Interviewer: A tyrosine in a loop, with a leucine beside it, marks this site on a 2'-5' RNA ligase from unclassified Chloroflexota.

The target sequence is: MAVTYSIAVFFDEETEQLLRQVWRVLAQSGLSDALYLSNNRPHITLSIYKNIDLEKTIKLLCSLACEFPVMDVSFRAVAIFPNTKDVFLMPSVSVQLMDLEQKLRNAFAKITIKSDTPYFLPGEWTPHCSMANDVRPDLLLPIVQKVMNVITFPLNGKIIGLGLTSYPPVNHLHYCPFTKEEAPEANPAV

The starting minibinder, 63 residues long, is: MSEEEKLEQEFYEVLEEFRQKFGSKNTPLLIDFKDEFQQSPDNFEEQKKLLEKLLEAFKEKMK

Predicted complex (target, then binder):
């Protein structure tokens, strides 16, 4: 069985629990149950690979996580990928998140592991947090409406670390929290 | 892989297979299993008993 590896960022506990509750409501409503019934966590995927060196990858991720502080994120929109029939939340994309994704991509190029999907190339990446995947077309708009009823927008949270996941099935292989100390706000000595 | 990680992996493998094989009308039952599993994160023995119950429910549906 072919295994896929994904590298993603994850949210603070309060944000994660709210997003899990959206997944649960969708499942209870008969609209979409796959995400809630999986071992997945709400996340924003940065890259996907079919082959990795696990030990080198974990070292890389934890080294990168040490270079980044906890980041702000805000969700202000619900959207649809019409070709894959997915409903998702659109995150704000900070300079730090863009920098992280770029550094991750560059580091994997150095160890000769390439993503085999175009959705994570420069200019092709559409950051998203999935609410429902591969749904029946007639359920797309009902799902959007349900998500809008459960979430008060904007939904503000924190991105707190990097994780490595394999699937199928979803297994969380490693997690590296962001540990860079945020510099105290410098008093601009004018 | 730790014994706790193996148990978790098997639990979600069975949930996914149950969902795919028997369809969405079983979703309320599967939500109950998921909810109970999440409420016992530090209790390996309770989680093991829950997996056994899930496997038994799966086998009963196969009949």
């Amino acid at each position: 069985m072919a295994v896929t590896y994904s590298i993603a960022v994850f949210f603070d506990e309060e944000t994660e629990q709210l997003l899990r509750q959206v997944w649960r409501v969708l499942a209870q409503s008969g609209l979409s149950d796959a995400l809630y019934l999986s071992n997945n966590r709400p996340h924003i995927t940065l890259s996907i690979y079919k082959n990795i060196d696990l030990e080198k990858t974990i070292k890389l991720l934890c080294s990168l996580a040490c270079e980044f502080p906890v980041m702000d994120v805000s969700f202000r929109a619900v959207a649809i990928f019409p070709n894959t029939k997915d409903v998702f939340l659109m995150p704000s994309v900070s300079v730090q998140l863009m920098d992280l994704e770029q550094k991750l991509r560059n580091a994997f190029a150095k160890i000769t592991i390439k993503s085999d999907t175009p959705y994570f190339l420069p200019g092709e990446w559409t950051p998203h947090c999935s609410m429902a995947n591969d749904v029946r077309p007639d359920l797309l708009l009902p799902i959007v409406q349900k998500v809008m009823n459960v979430i008060t927008f904007p939904l503000n949270g924190k991105i707190i670390g990097l994780g490595l996941t394999s699937y199928p099935p979803v297994n969380h292989l490693h997690y590296c929290p962001f540990t860079k100390e945020e510099a105290p706000e410098a008093n601009p000595a004018v | 892989m730790s014994e706790e990680e193996k148990l978790e992996q098997e639990f979600y493998e069975v949930l996914e297979e149950f969902r795919q094989k028997f369809g969405s009308k079983n979703t309320p039952l599967l939500i109950d299993f998921k909810d109970e599993f999440q409420q016992s994160p530090d209790n390996f023995e309770e989680q093991k008993k829950l997996l056994e119950k899930l496997l038994e429910a799966f086998k009963e549906k196969m009949k």

How do the two meet?

Designer: Every structure and binding effect here is a computed prediction, and none is a laboratory measurement. The tyrosine is target Y36, met by I31, K34, D35 and Q38 on the binder's second helix. The leucine, target L37, lies against binder Y12 and R19 on the first helix and L30 on the second. Salt bridges join binder R19 to target D33 and binder D35 to target R24. This design is the current lead, against which a step is judged.

Interviewer: What happens with L15V/I31E/K34L?

Designer: Predicted binding is sharply reduced, and the variant has no reliable placement on the target. In the lead, binder L15 grazes target L37, I31 rests on target A27, Q28 and Y36, and K34 hydrogen bonds to the backbone of target Y36 and S38. Putting a charge in place of I31 could be costly, but the three replacements cannot be separated.

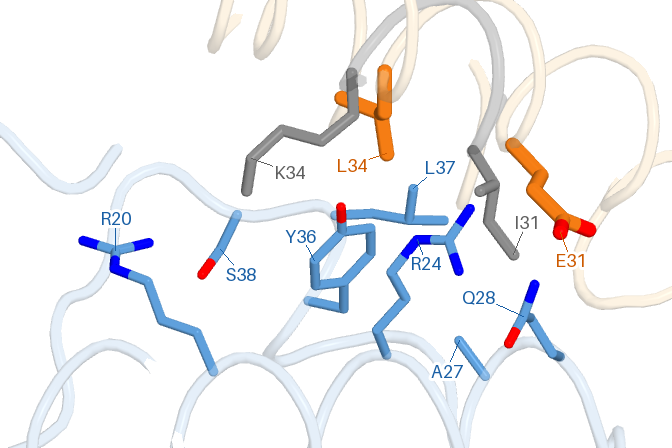
I31E/K34L is overlaid on the earlier pose near target A27, Q28 and Y36, with old side chains gray, new ones orange and target residues blue. Throughout, dashed lines are the polar contacts of just the one model drawn; the discussion ignores those that don't recur across predictions.

Interviewer: And E13W/L15W, on the first helix?

Designer: It underperforms badly in silico, again without a trustworthy pose. Binder E13 ordinarily lies against target P169, and L15 just reaches target L37. Two bulky rings may be hard to accommodate, though there are no new contacts to check that against.

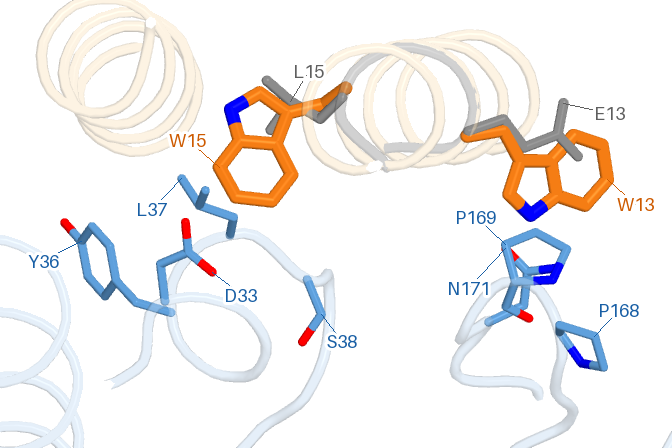
E13W/L15W is laid onto the earlier pose beside target L37, P169 and N171.

Interviewer: What about Q9Y/K34L?

Designer: Predicted binding is essentially unchanged, so the lead stays. Binder Y9 touches target N171 as the glutamine does. L34 gives up the lysine's backbone hydrogen bonds, but it sits against target Y36 and L37 and removes a positive charge near target R20. Those gains and losses may cancel.

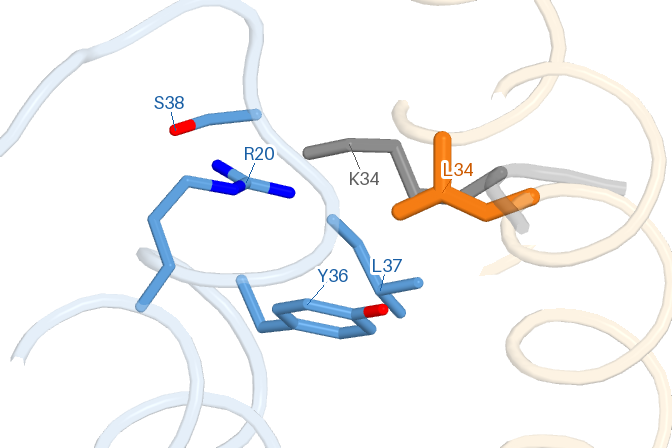
K34L is shown with target R20, Y36, L37 and S38.

Interviewer: How does L15E fare alone?

Designer: The predicted effect is strongly negative, with no dependable bound arrangement. The leucine's light touch on target L37 hardly explains that. It may also support the binder's own helix packing, a job poorly suited to a charged side chain.

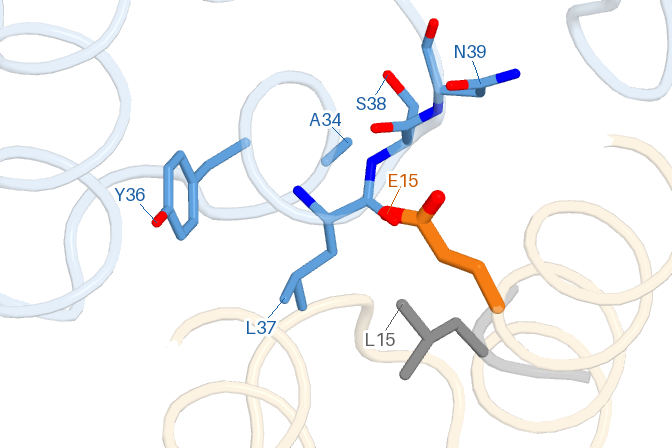
L15E is superimposed on the earlier pose near target A34, Y36 and L37.

Interviewer: What does E8D/D35T do?

Designer: It is expected to hurt a great deal. Binder E8 leans on target N39, while D35 pairs with target R24 and hydrogen bonds to target Y36. Neither new side chain holds a lasting contact, so either loss could contribute.

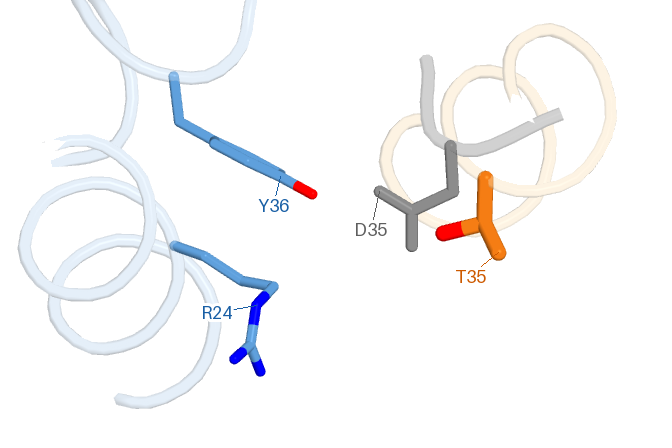
D35T appears beside target R24 and Y36.

Interviewer: And D35N by itself?

Designer: Predicted binding is greatly reduced. Asparagine is about the size of aspartate and keeps the hydrogen bond to target Y36, but being neutral, it loses the salt bridge to target R24. Binder L15 settles against target L37 without rescuing the design. This suggests that the charge at position 35 matters.

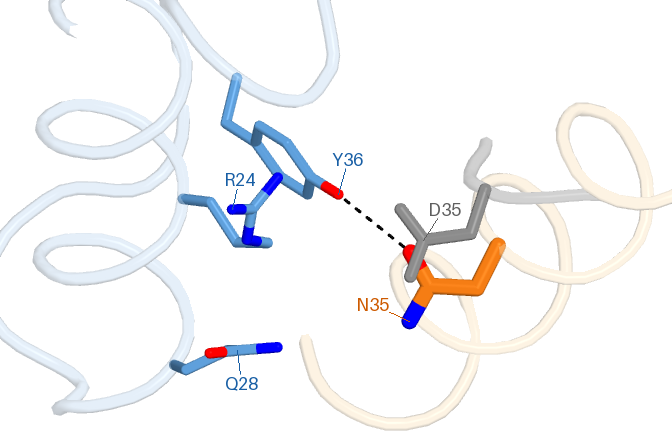
D35N is drawn with target R24, Q28 and Y36.

Interviewer: Back on the first helix, what comes of R19D?

Designer: It underperforms the lead by a wide margin in silico, and its placement is uncertain. Binder R19 lies along target D33, A34 and L37 and pairs with the charge of D33. Aspartate is much shorter and would probably repel that acid.

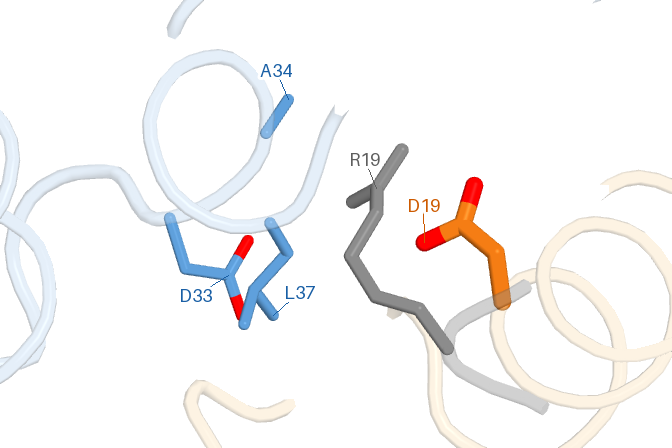
R19D is overlaid on the earlier pose by target D33, A34 and L37.

Interviewer: What about E13I/R19Q/Q38L?

Designer: The predicted effect is large and negative. Binder I13 still meets target P169. Q19 retains target D33 and L37, but trades the salt bridge for a hydrogen bond and loses target A34. L38 cannot make the glutamine's hydrogen bond to target Y36 and only brushes it. Binder E16 gains a contact with target S38. No single replacement can take the blame.

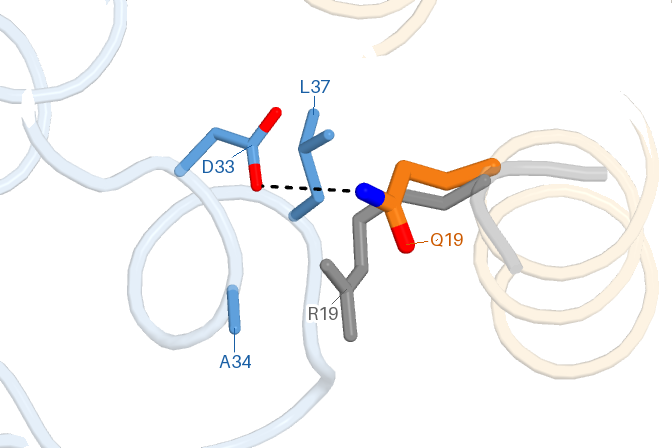
R19Q is shown facing target D33, A34 and L37.

Interviewer: And R19H?

Designer: Predicted binding is about unchanged, and the starting design remains the lead. Histidine hydrogen bonds to target D33 and preserves the packing against D33, A34 and L37. Meanwhile, binder L15 engages target L37, and binder E16 touches target S38 and hydrogen bonds to the backbone of target N39. The salt bridge seems dispensable when such contacts stand in for it.

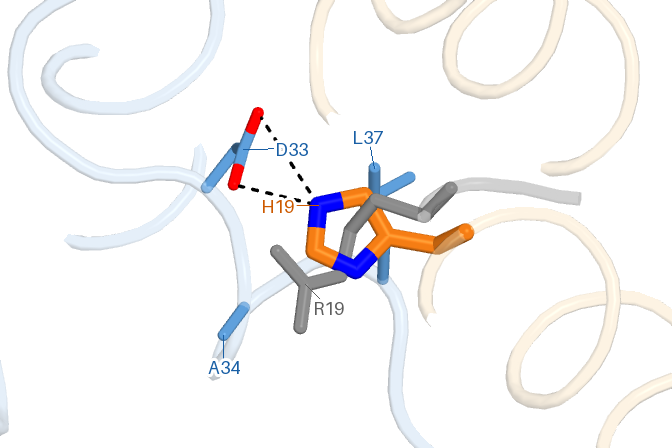
R19H appears with target D33, A34 and L37.

Interviewer: What is the result of Q9V/S24T/D35E?

Designer: It outperforms the start in silico and becomes the current lead. Binder position 9 shifts from target N171 to P169, and T24 skims target D33 as the serine does. E35 keeps the salt bridge to target R24 and the hydrogen bond to target Y36, and now also rests against that tyrosine. Binder K34 picks up target L37. Glutamate's extra methylene plausibly adds packing while preserving the charge, although this step does not isolate it.

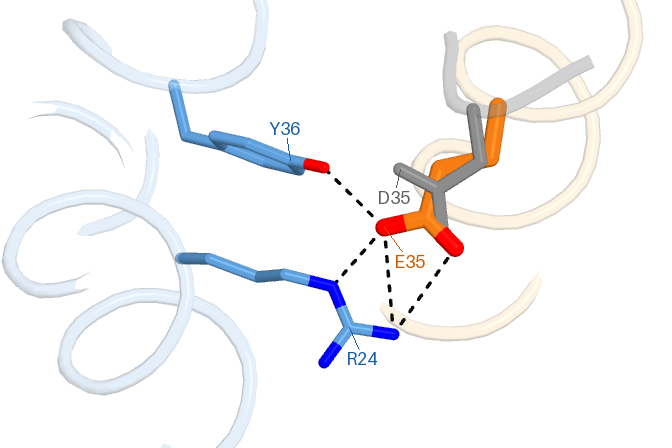
D35E is drawn alongside target R24 and Y36.

Interviewer: From that lead, what does Y12L/L15M/T24V do?

Designer: It is expected to hurt severely. Binder Y12 spans target L37, S38 and N39, whereas leucine reaches only N39. M15 remains marginal at target L37, and V24 has no persistent contact. Binder E8 and V9 also lose target N39 and P169, respectively, though K34 gains a hydrogen bond to the backbone of target S38. Losing the ring's coverage of the loop is one likely cause, but the other replacements may contribute.

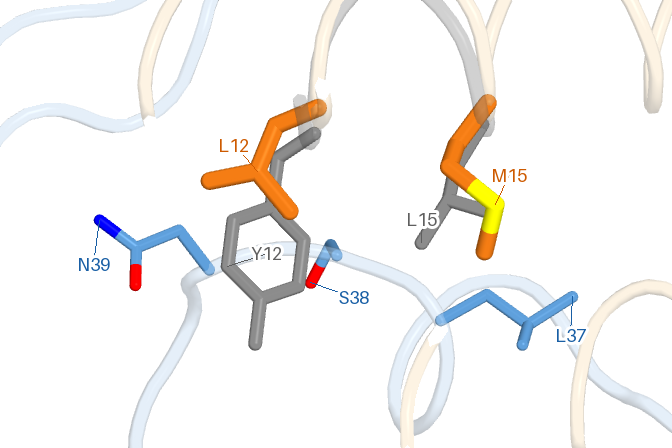
Y12L/L15M is shown against target L37, S38 and N39.

Interviewer: How about I31A, on the second helix?

Designer: Predicted binding is reduced. Isoleucine reaches target A27 and Q28 on a helix as well as Y36 on the loop, while alanine keeps only Y36. Packing of binder E8 against target N39 and of binder E35 against target Y36 also disappears. A methyl group appears too small to fill this space.

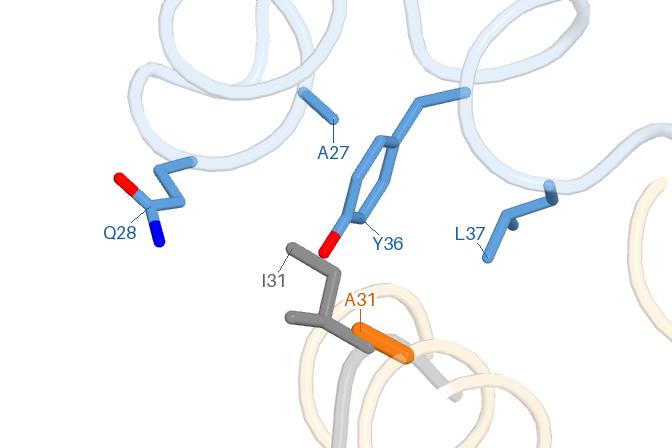
I31A appears among target A27, Q28, Y36 and L37.

Interviewer: What happens with E8T/Q38E?

Designer: The predicted effect is positive, and both replacements carry forward. Binder T8 has a lighter contact with target N39 than the glutamate it replaces. Q38 has no stable partner in the preceding lead, while E38 just reaches target R20. An acid near that arginine may be electrostatically favorable, but such faint contacts do not settle where the gain comes from.

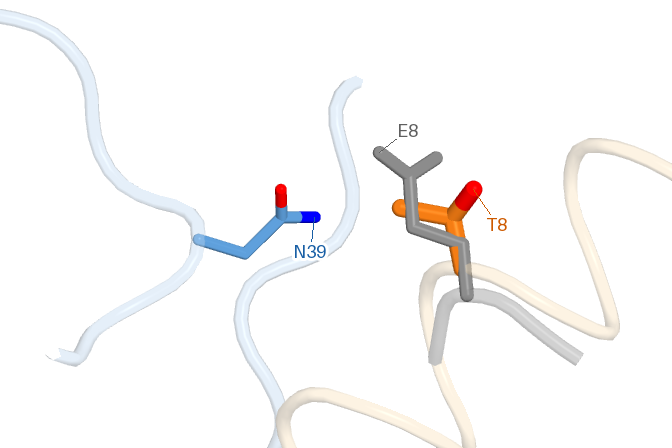
E8T is shown next to target N39.

Interviewer: And Y12W?

Designer: Predicted binding is improved, making this the current lead. Tryptophan covers target L37, S38 and N39, just as tyrosine does. Its larger ring system may fit that stretch of loop more fully. The gain comes even though binder V9 loses a contact with target N171 and K34 loses one with target L37.

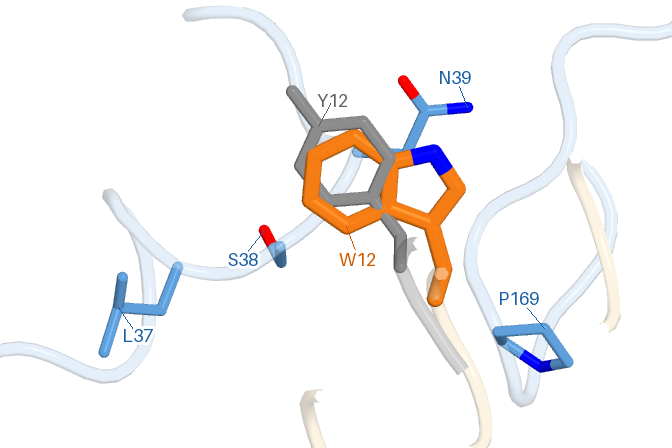
Y12W is drawn with target L37, S38, N39 and P169.

Interviewer: What does E35I do?

Designer: It underperforms in silico. Isoleucine can form neither the salt bridge to target R24 nor the hydrogen bond to target Y36, which it merely grazes. Binder K34 regains target L37, but I31 loses target Q28, and E38 loses the salt bridge it makes with target R20 in the current lead. Nonpolar bulk seems a poor substitute for the carboxylate.

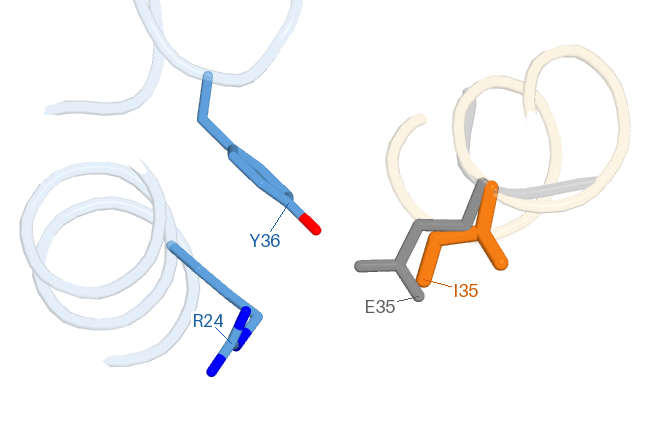
E35I appears near target R24 and Y36.

Interviewer: And E13N/E35L?

Designer: This pair is expected to hurt. Binder N13 maintains the contact with target P169, while L35 drops glutamate's polar bonds and scarcely meets target Y36. Binder I31 loses target A27 and Q28, and E38 loses its bridge to target R20, although K34 again gains target L37. The resemblance to E35I points toward position 35, without clearing E13N.

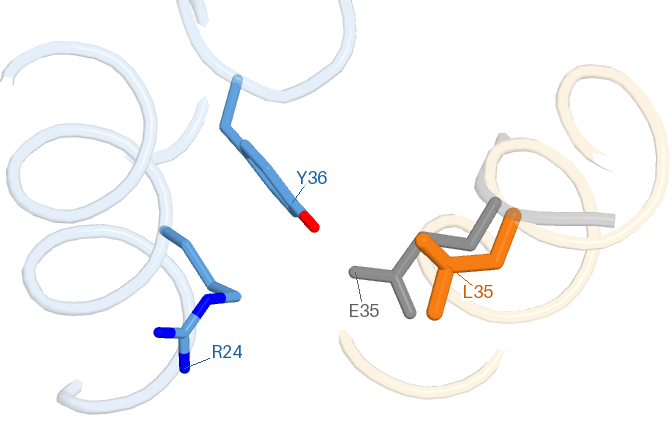
E35L is shown beside target R24 and Y36.

Interviewer: What about P28G?

Designer: Predicted binding is effectively unchanged, so proline stays. Neither residue makes a sustained target contact from this spot on the binder's second helix, and the added flexibility of glycine appears to matter little.

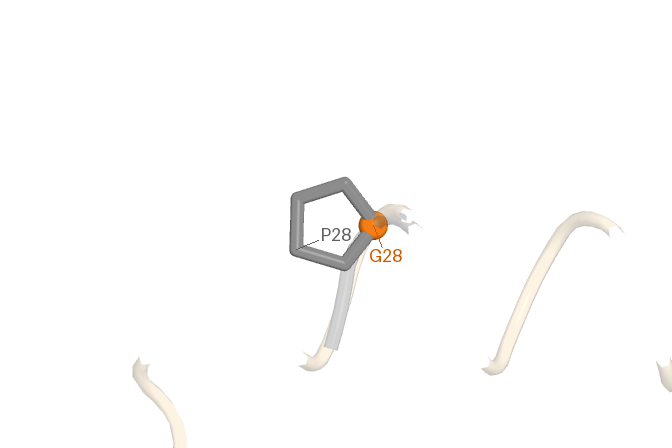
P28G is shown with no target residue close enough to draw.

Interviewer: How does E35Y fare?

Designer: Predicted binding is heavily reduced. Tyrosine holds no regular target contact, forfeiting glutamate's interactions with target R24 and Y36. Binder I31 also loses target A27 and Q28. Binder K34 gains target L37 and is no longer close to target R20, yet that does not compensate. The large neutral ring probably fits poorly, besides lacking the charge.

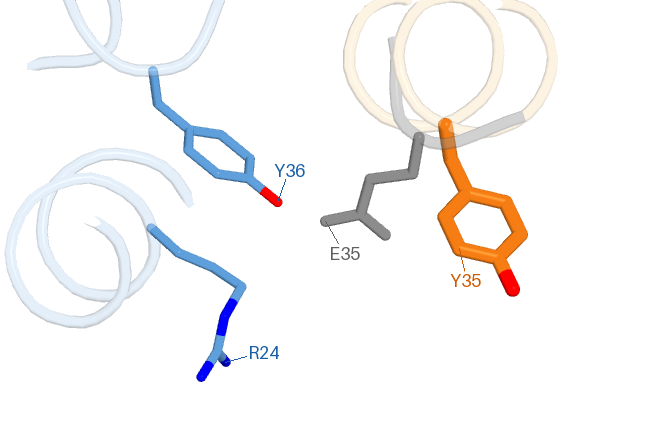
E35Y is drawn with target R24 and Y36.

Interviewer: Which design comes out best overall?

Designer: The one carrying E8T/Q9V/Y12W/S24T/D35E/Q38E. It far outperforms the start in silico, and its interface is predicted with confidence.

Its sequence is: MSEEEKLTVEFWEVLEEFRQKFGTKNTPLLIDFKEEFEQSPDNFEEQKKLLEKLLEAFKEKMK

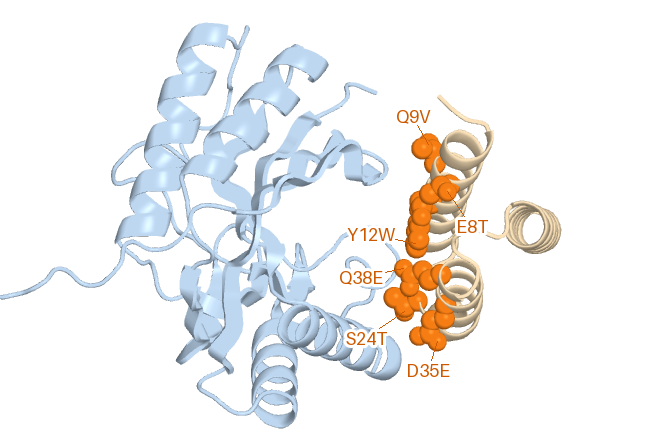
The whole final complex has the target in pale blue and the binder in pale orange, with side chains that differ from the start as orange spheres.

Interviewer: What does this target want from a binder?

Designer: The predictions favor broad packing over the target loop from Y36 to N39, flanked by complementary charges. On the binder's first helix, that means a large aromatic at position 12, with tryptophan ahead of tyrosine. At position 19, arginine or histidine can bond to target D33 while covering target A34 and L37. Leucine is the safest choice at 15: every variant replacing it fares much worse, though only glutamate is tested alone.

On the second helix, the predictions favor an acid at 35 to engage target R24 and Y36, and a substantial nonpolar side chain such as isoleucine at 31. The best design also pairs binder E38 with target R20, and retains T27 at target D33, L30 at target L37 and K34 at target Y36, although their separate contributions are untested. The choices to avoid, as modelled, are an acid at binder position 15 or 19, shrinking 31 to alanine, and removing the negative charge at 35.